A tryptophan lay among the nonpolar side chains of a largely helical site on L-2-amino-thiazoline-4-carboxylic acid hydrolase from a Candidatus Bathyarchaeota archaeon, the target of a 92-residue minibinder. All structures here were computed, and every verdict on binding is a prediction from a modelled interface, not a measurement.

Target sequence: MLALLGRIVGKAVAEAVIEEYNIEKNDLEGLKTALENILPKVMQFEAALEEGKLKTRSNCPVYKKYKEWCDKGCIPMIESFARSFNPKIKVKRISREPDKCEFEFSVDT

Starting binder: EEEEEEEEEEEEETEESVEIVKEMLKEAEKLIEIIEKIAKKSSDDGKKFVRIIKKVIKKFLKKLQRFPGNPELAPELFRMFLKFIVIIFLPL

Predicted starting complex, target first:
């Protein structure tokens, strides 16, 4: 249930952000721009595009406050969000701690 | 016979589905009002963020309205969605 919810939310948020900010790029650069326009408003967020990979770091509050979402919904949501920019994007969670969550995005060629 | 059973189930599910969607729209309107009050005290970027959240809620509800086979799942999914939204906006 949460995985389905995550996929729906992720796609809906991506479409909304692309429309609102007129994001033209459909790859890791577009993904970085979209995240940088949303996440800093609600959490500490850093993103860097290095060697063809997008690395992100945040103090996301979901792990402490809604762990079930973090466990079951988050990865489907983030994957669905990212694939709205390029369907070949894959996501990997690098670390998960109460105040630190790190992801790596790359294009599968 | 089978057709009659489908009509009764569809009619009952349709009435329950309409009532469920109506309740979800009411809760969504309350949430949007709270978020808009926060946005009015915010910058232009904050107002864009509210527009994004409104679009997300509308797209989500549209998906749920087109899910007629499982009307009981839609309220659960919506409540989980609202919980997620509230948790994200708590820092604001």
């Amino acid at each position: 249930m949460l995985a389905l919810l995550g996929r729906i939310v992720g796609k809906a948020v991506a479409e909304a952000v692309i429309e609102e900010y007129n994001i033209e790029k459909n790859d890791l650069e577009g993904l970085k721009t979209a995240l940088e326009n949303i996440l800093p408003k609600v959490m500490q967020f850093e993103a860097a595009l290095e060697e063809g990979k997008l690395k992100t770091r945040s103090n996301c509050p979901v792990y402490k406050k809604y762990k079930e979402w973090c466990d079951k919904g988050c990865i489907p949501m983030i994957e669905s969000f990212a694939r709205s920019f390029n369907p070949k994007i894959k996501v990997k969670r690098i670390s998960r701690e109460p105040d630190k969550c790190e992801f790596e995005f790359s294009v599968d060629t | 016979e089978e057709e009659e059973e489908e009509e009764e189930e569809e009619e009952e599910e349709t009435e329950e589905s309409v009532e469920i969607v109506k309740e979800m729209l009411k809760e969504a309107e309350k949430l949007i009002e709270i978020i808009e009050k926060i946005a009015k005290k915010s910058s232009d970027d904050g107002k864009k963020f509210v527009r994004i959240i409104k679009k997300v809620i509308k797209k989500f509800l549209k998906k749920l309205q087109r899910f007629p086979g499982n009307p009981e799942l839609a309220p659960e999914l919506f409540r989980m969605f609202l919980k997620f939204i509230v948790i994200i906006f708590l820092p604001l």

The binder's third helix set Phe84 against that tryptophan, Trp69, and also reached the target's Met1 and Tyr66. Its second helix ran along the target from Leu5 to Tyr21, meeting Glu15, Glu19 and Glu20 with basic side chains. Each step altered the baseline, meaning the best design up to that point.

The first step, K48R with L77M, was predicted to boost binding. Binder Arg48 kept the lysine's contacts with target Glu20 and Tyr21 and added a salt bridge to Glu20. The flexible methionine reached target Leu4 and Leu5 as well as Met1. Either gain may have mattered, and both changes entered the baseline.

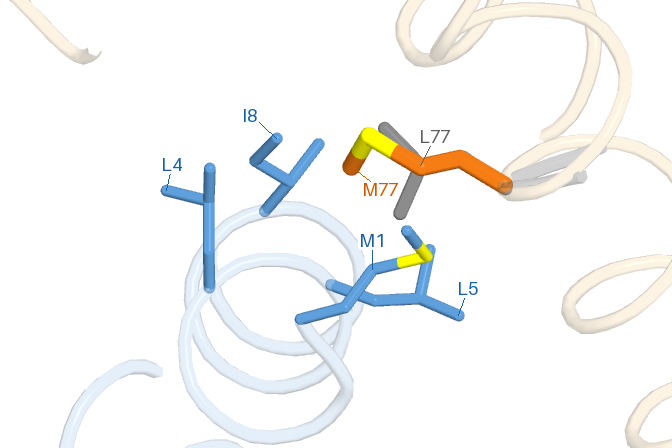
L77M beside target Met1, Leu4, Leu5 and Ile8, with the old side chain gray, the new one orange and target residues blue. Here and below, any dashes link polar atoms that lie close in one sampled model; the description keeps to bonds found in a majority of the models.

With R51K, K63D and L73E, predicted affinity was lower. Binder Lys51 preserved the salt bridge to target Glu20, but the short aspartate nearly lost target Ile8, and the glutamate lay against target Met1. Placing carboxylates beside nonpolar groups was a plausible cost, and the baseline stood.

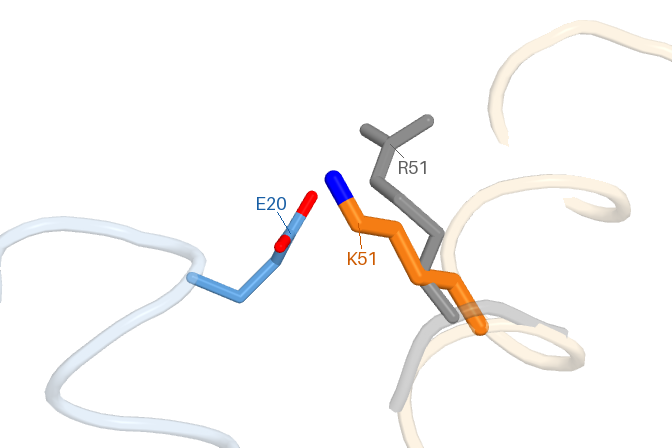
R51K beside target Glu20.

The combination I52R, K55W and K59V was predicted to be severely damaging and was dropped. The variant could not be placed reliably. In the baseline, binder Ile52 rested on target Glu20 and Tyr21, while the lysines paired with target Glu15, Glu19 and Glu20, so lost ion pairs or a partly buried arginine might have been responsible.

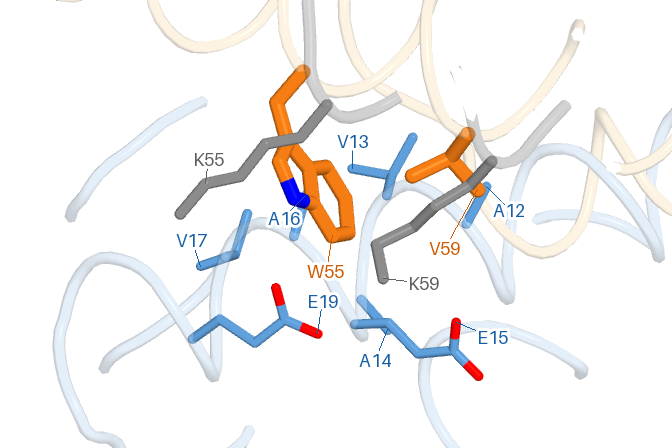
K59V and K55W, laid onto the earlier pose, near target Ala12, Glu15, Ala16 and Glu19.

A variant carrying M80F, F84Y and L92F was predicted to bind far worse and was discarded, with no trustworthy model of its complex. All three changes enlarged side chains already touching the target, including binder Phe84 against target Tyr66, Trp69 and Met77. Crowding was a possible cause.

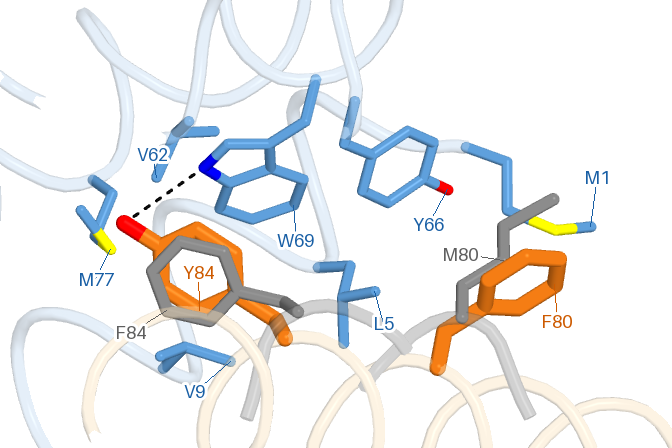
F84Y and M80F among target Met1, Leu5, Tyr66, Trp69 and Met77.

R48M, R51K and F84L together were predicted to be tolerated, without advancing the baseline. The methionine gave up target Glu20, and the leucine retained only target Trp69. Binder Lys55 gained a salt bridge to target Glu19, which may have helped offset those losses.

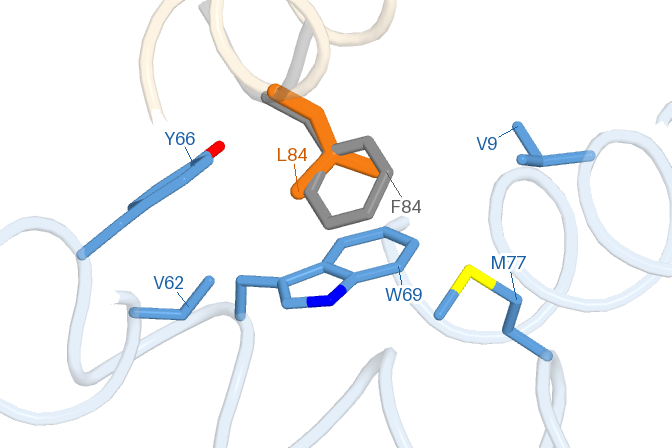
F84L near target Tyr66, Trp69 and Met77.

Predicted affinity was far lower after E5Q, K83A and F84Y, which yielded no dependable structure and were set aside. Binder Glu5 had made no lasting contact, whereas Lys83 had leaned on target Tyr66. Both variants with F84Y fared badly, suggesting that a hydroxyl suited this nonpolar pocket poorly, although neither isolated the change.

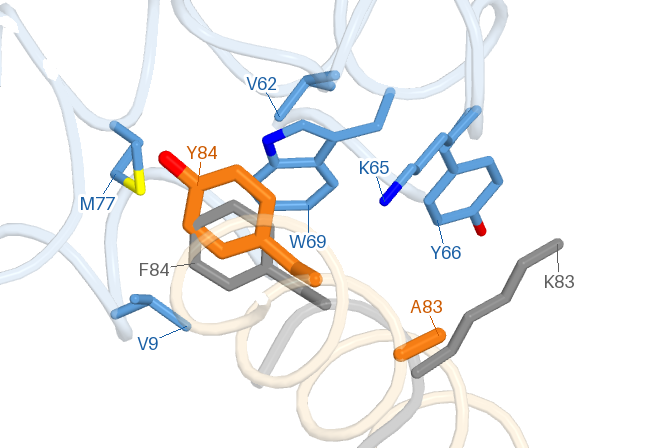
F84Y and K83A near target Lys65, Tyr66, Trp69 and Met77.

The next step, F49W, I52R and E76Y, was predicted to diminish binding greatly and was not kept. Its geometry was uncertain. Binder Phe49 had lain on target Lys41 and Val42, where tryptophan may have been too large, and arginine again replaced a nonpolar interface residue. Binder Glu76 had touched only target Met1.

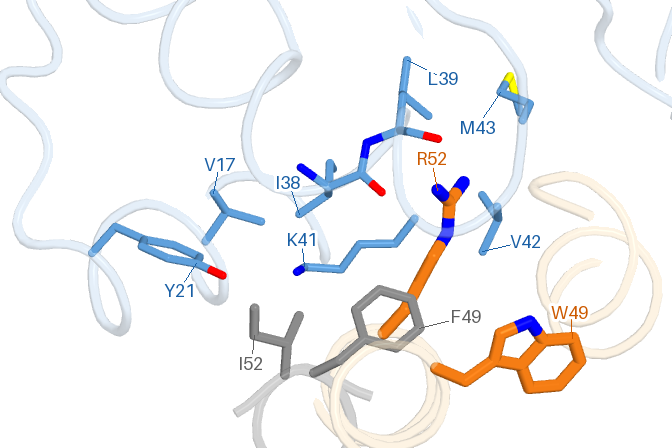
F49W and I52R, superimposed on the earlier pose, near target Tyr21, Ile38, Lys41 and Val42.

R48E, R51K and K83P were predicted to be highly damaging, and the baseline remained. No credible arrangement emerged to explain why. Charge reversal beside target Glu20 was one candidate; another was the proline, which lacks the amide hydrogen needed within the binder's third helix.

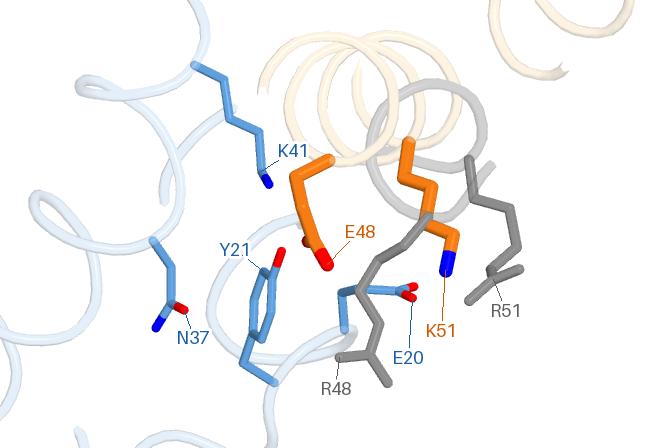
R48E and R51K, placed on the earlier pose, near target Glu20, Tyr21 and Lys41.

Predicted affinity hardly moved with E5D, K83R and I85M, so none was adopted. Binder Arg83 stayed on target Tyr66 and formed a hydrogen bond to the backbone of target Lys65, while the other two positions had no persistent partner. The added bond brought no evident net benefit.

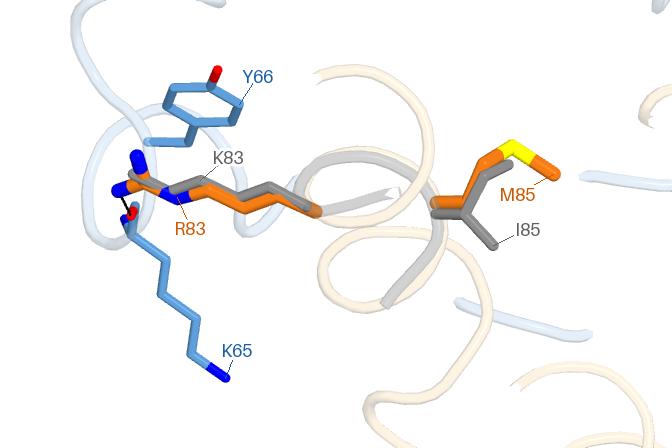
K83R and I85M with target Lys65 and Tyr66.

The pair I87L and F89M was predicted to be neutral and was not retained. Leucine covered target Lys65 and Tyr66 as its isomer had. Binder position 89 lost target Val42, but binder Pro91 settled against that valine, perhaps compensating.

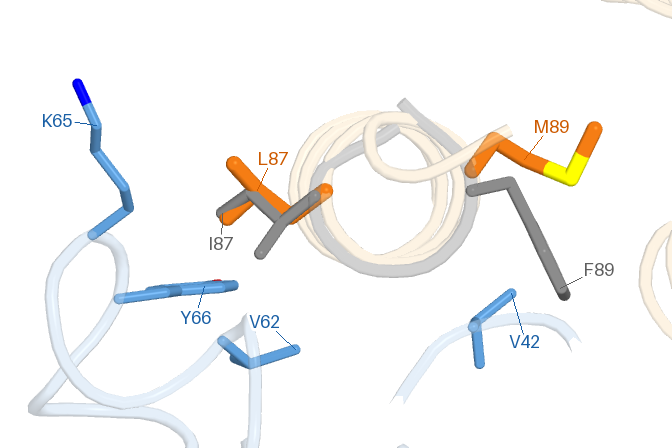
I87L and F89M with target Val42, Val62, Lys65 and Tyr66.

E5Q with E76D left predicted affinity about the same and the baseline unaltered. The shorter acid lost its hold on target Met1, and the glutamine made no regular contact. Elsewhere, binder Lys63 gained a salt bridge to target Glu15, so small gains and losses may have cancelled.

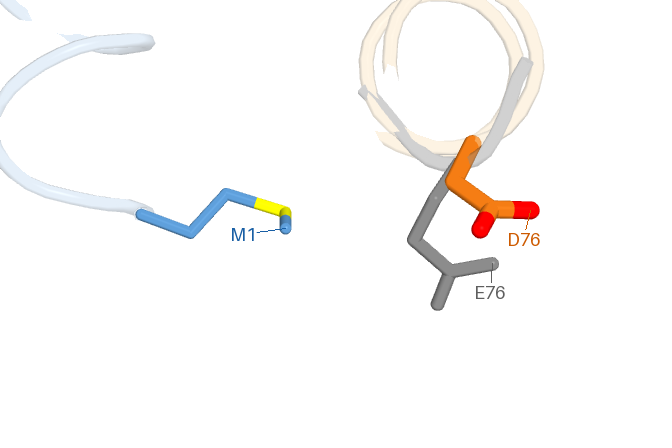
E76D beside target Met1.

The design bearing K55V, M77L and F81S was predicted to bind worse and went no further. Valine could not keep the salt bridge to target Glu20, leucine no longer reached target Leu4, and serine lost target Val9, only grazing Leu5. Weaker charge pairing and thinner nonpolar cover could both have contributed.

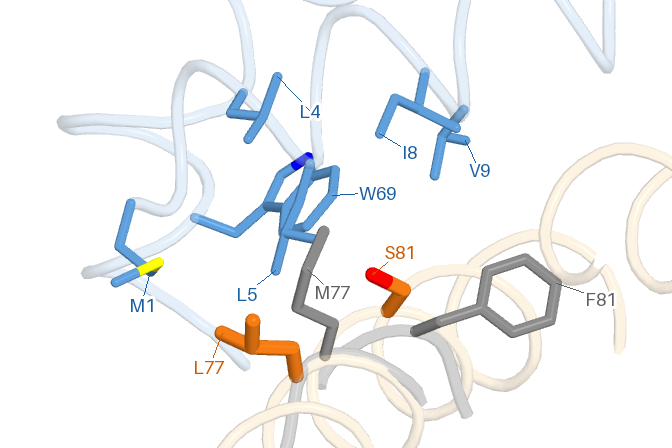
M77L and F81S near target Met1, Leu4, Leu5 and Val9.

F49L, I52V and P91Q gave higher predicted affinity and were carried forward. The leucine kept target Lys41 but lost Val42, and the valine exchanged target Tyr21 for Ile38. Where proline had only brushed target Val42, binder Gln91 hydrogen-bonded to its backbone. That bond, or an easier fit of the smaller side chains, might explain the gain.

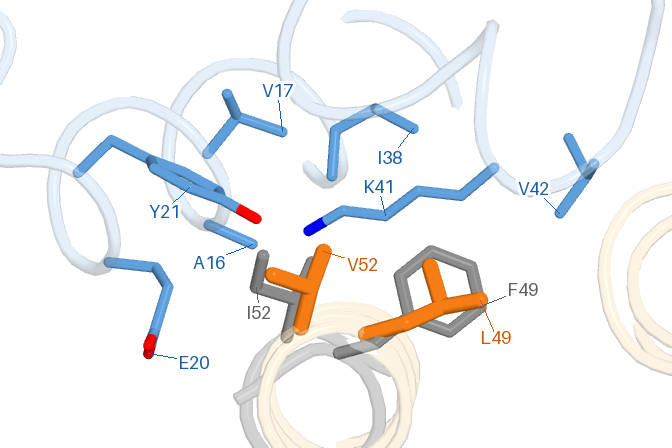
I52V and F49L among target Glu20, Tyr21, Ile38, Lys41 and Val42.

On this baseline, R48E, E76K and I87V were predicted to be tolerated, though they were not taken up. Binder Glu48 left target Glu20 for a salt bridge with Lys41 and a hydrogen bond with Tyr21. The new lysine lost target Met1, and the valine lost target Pro61. Since a glutamate could find partners here, K83P became the likelier culprit in the earlier variant containing R48E.

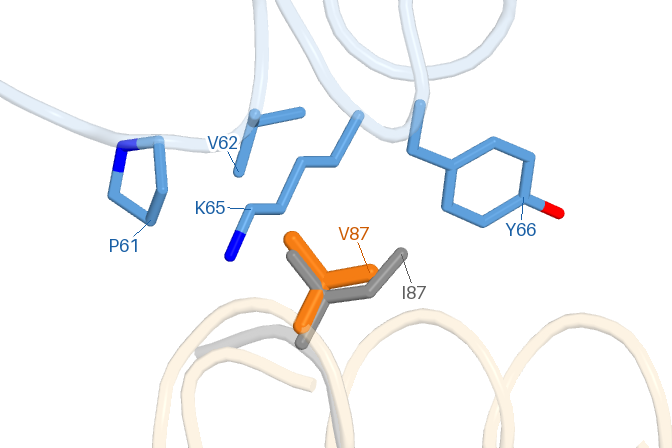
I87V near target Pro61, Val62, Lys65 and Tyr66.

The changes K55M, F60V and P68S were predicted to be advantageous and joined the baseline. Methionine traded a salt bridge for packing along target Ala16, Glu19 and Glu20, presumably using their carbon atoms. Valine kept target Ile8 and Val9 while releasing Leu5, and serine had no stable contact. Binder Met80 also gained a backbone hydrogen bond to target Tyr66, so the benefit may have been partly indirect.

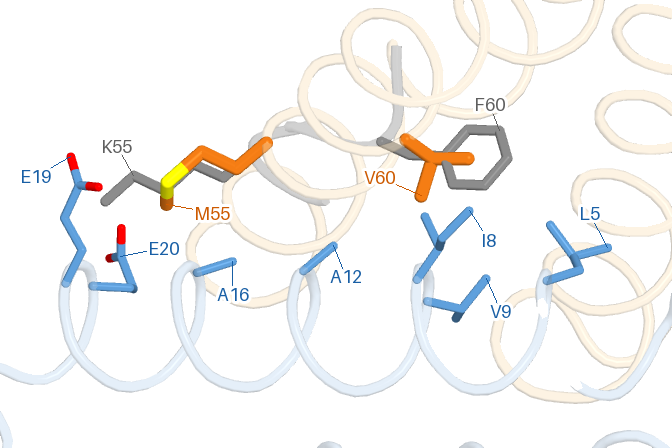
F60V and K55M along target Leu5, Ile8, Val9, Ala16, Glu19 and Glu20.

With D45E, M80H and F89I, the design was predicted to bind better and became the baseline. The longer acid turned simple contact with target Lys41 into a salt bridge. Binder His80 still lay on target Met1 and Leu2, and its polar ring hydrogen-bonded to Tyr66 in place of the backbone bond. These gains plausibly outweighed the loss of target Val42 by binder position 89.

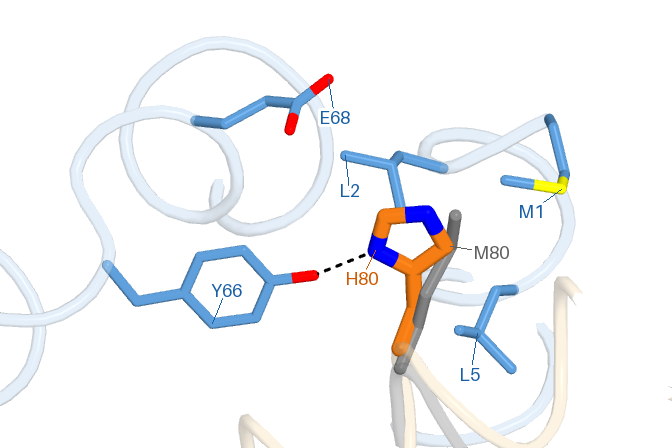
M80H near target Met1, Leu2 and Tyr66.

R51P and I87A were predicted to diminish binding and were rejected. Proline removed a salt bridge to target Glu20 and may have strained the binder's second helix. Alanine kept target Lys65 but was too short for Pro61, Val62 and Tyr66.

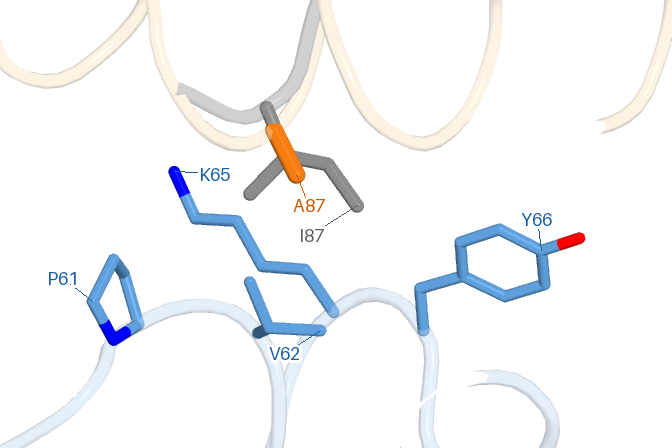
I87A near target Pro61, Val62, Lys65 and Tyr66.

After E45L and F84L, predicted affinity was much lower, and the baseline held. The variant had no reliable placement, but it lacked both the acid paired with target Lys41 and the ring spanning target Val62, Tyr66, Trp69 and Met77. Because F84L had been tolerated in other company, the cause could have been E45L, the combination, or a greater dependence on phenylalanine in this baseline.

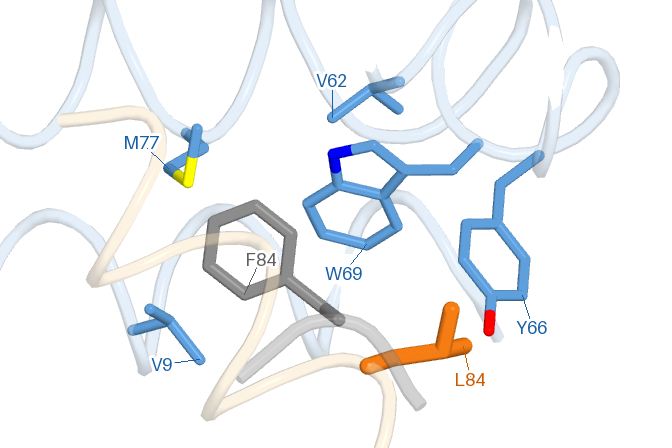
F84L among target Val62, Tyr66, Trp69 and Met77.

S42A, K63R and S68A made little difference to predicted affinity and were left out. Neither alanine engaged the target consistently. Binder Arg63 stayed on target Ile8 and formed a salt bridge with Glu15, but it also approached target Lys11, whose like charge may have cancelled the advantage.

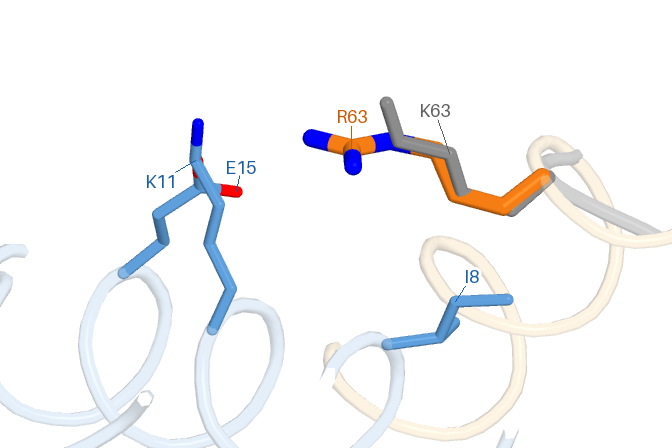
K63R beside target Ile8, Lys11 and Glu15.

The best design overall was predicted to bind far better than the starting one, and carried D45E, K48R, F49L, I52V, K55M, F60V, P68S, L77M, M80H, F89I and P91Q.

Its sequence: EEEEEEEEEEEEETEESVEIVKEMLKEAEKLIEIIEKIAKKSSDEGKRLVRVIKMVIKKVLKKLQRFSGNPELAPEMFRHFLKFIVIIILQL

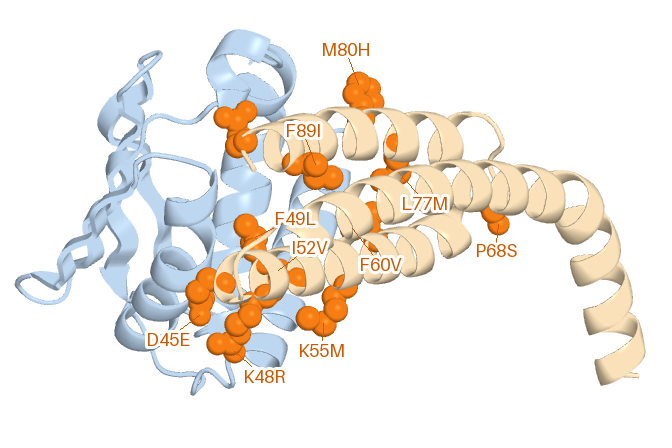
The final complex, with the target pale blue, the binder pale orange and side chains that differ from the start as orange spheres.

The predictions favored a nonpolar face spread over two binder helices, although every preference was inferred from grouped changes. On the third helix, this meant phenylalanine at 84 against target Trp69, methionine at 77 and phenylalanine at 81 over the target's first helix, and a branched aliphatic residue at 87 beside target Tyr66. On the second, modest nonpolar side chains sufficed at 49, 52 and 60, with methionine at 55.

Around that face, the models favored polar groups within reach of a partner: binder Glu45 for target Lys41, basic residues at 48 and 51 for target Glu20, lysine at 59 for target Glu15, histidine at 80 for target Tyr66, and glutamine at 91 near target Val42. Position 48 also accepted other chemistry. The predictions disfavored designs with tyrosine at 84, arginine at 52, proline at 51 or 83, acids at 63 and 73, leucines at both 45 and 84, or very small side chains at 81 or 87.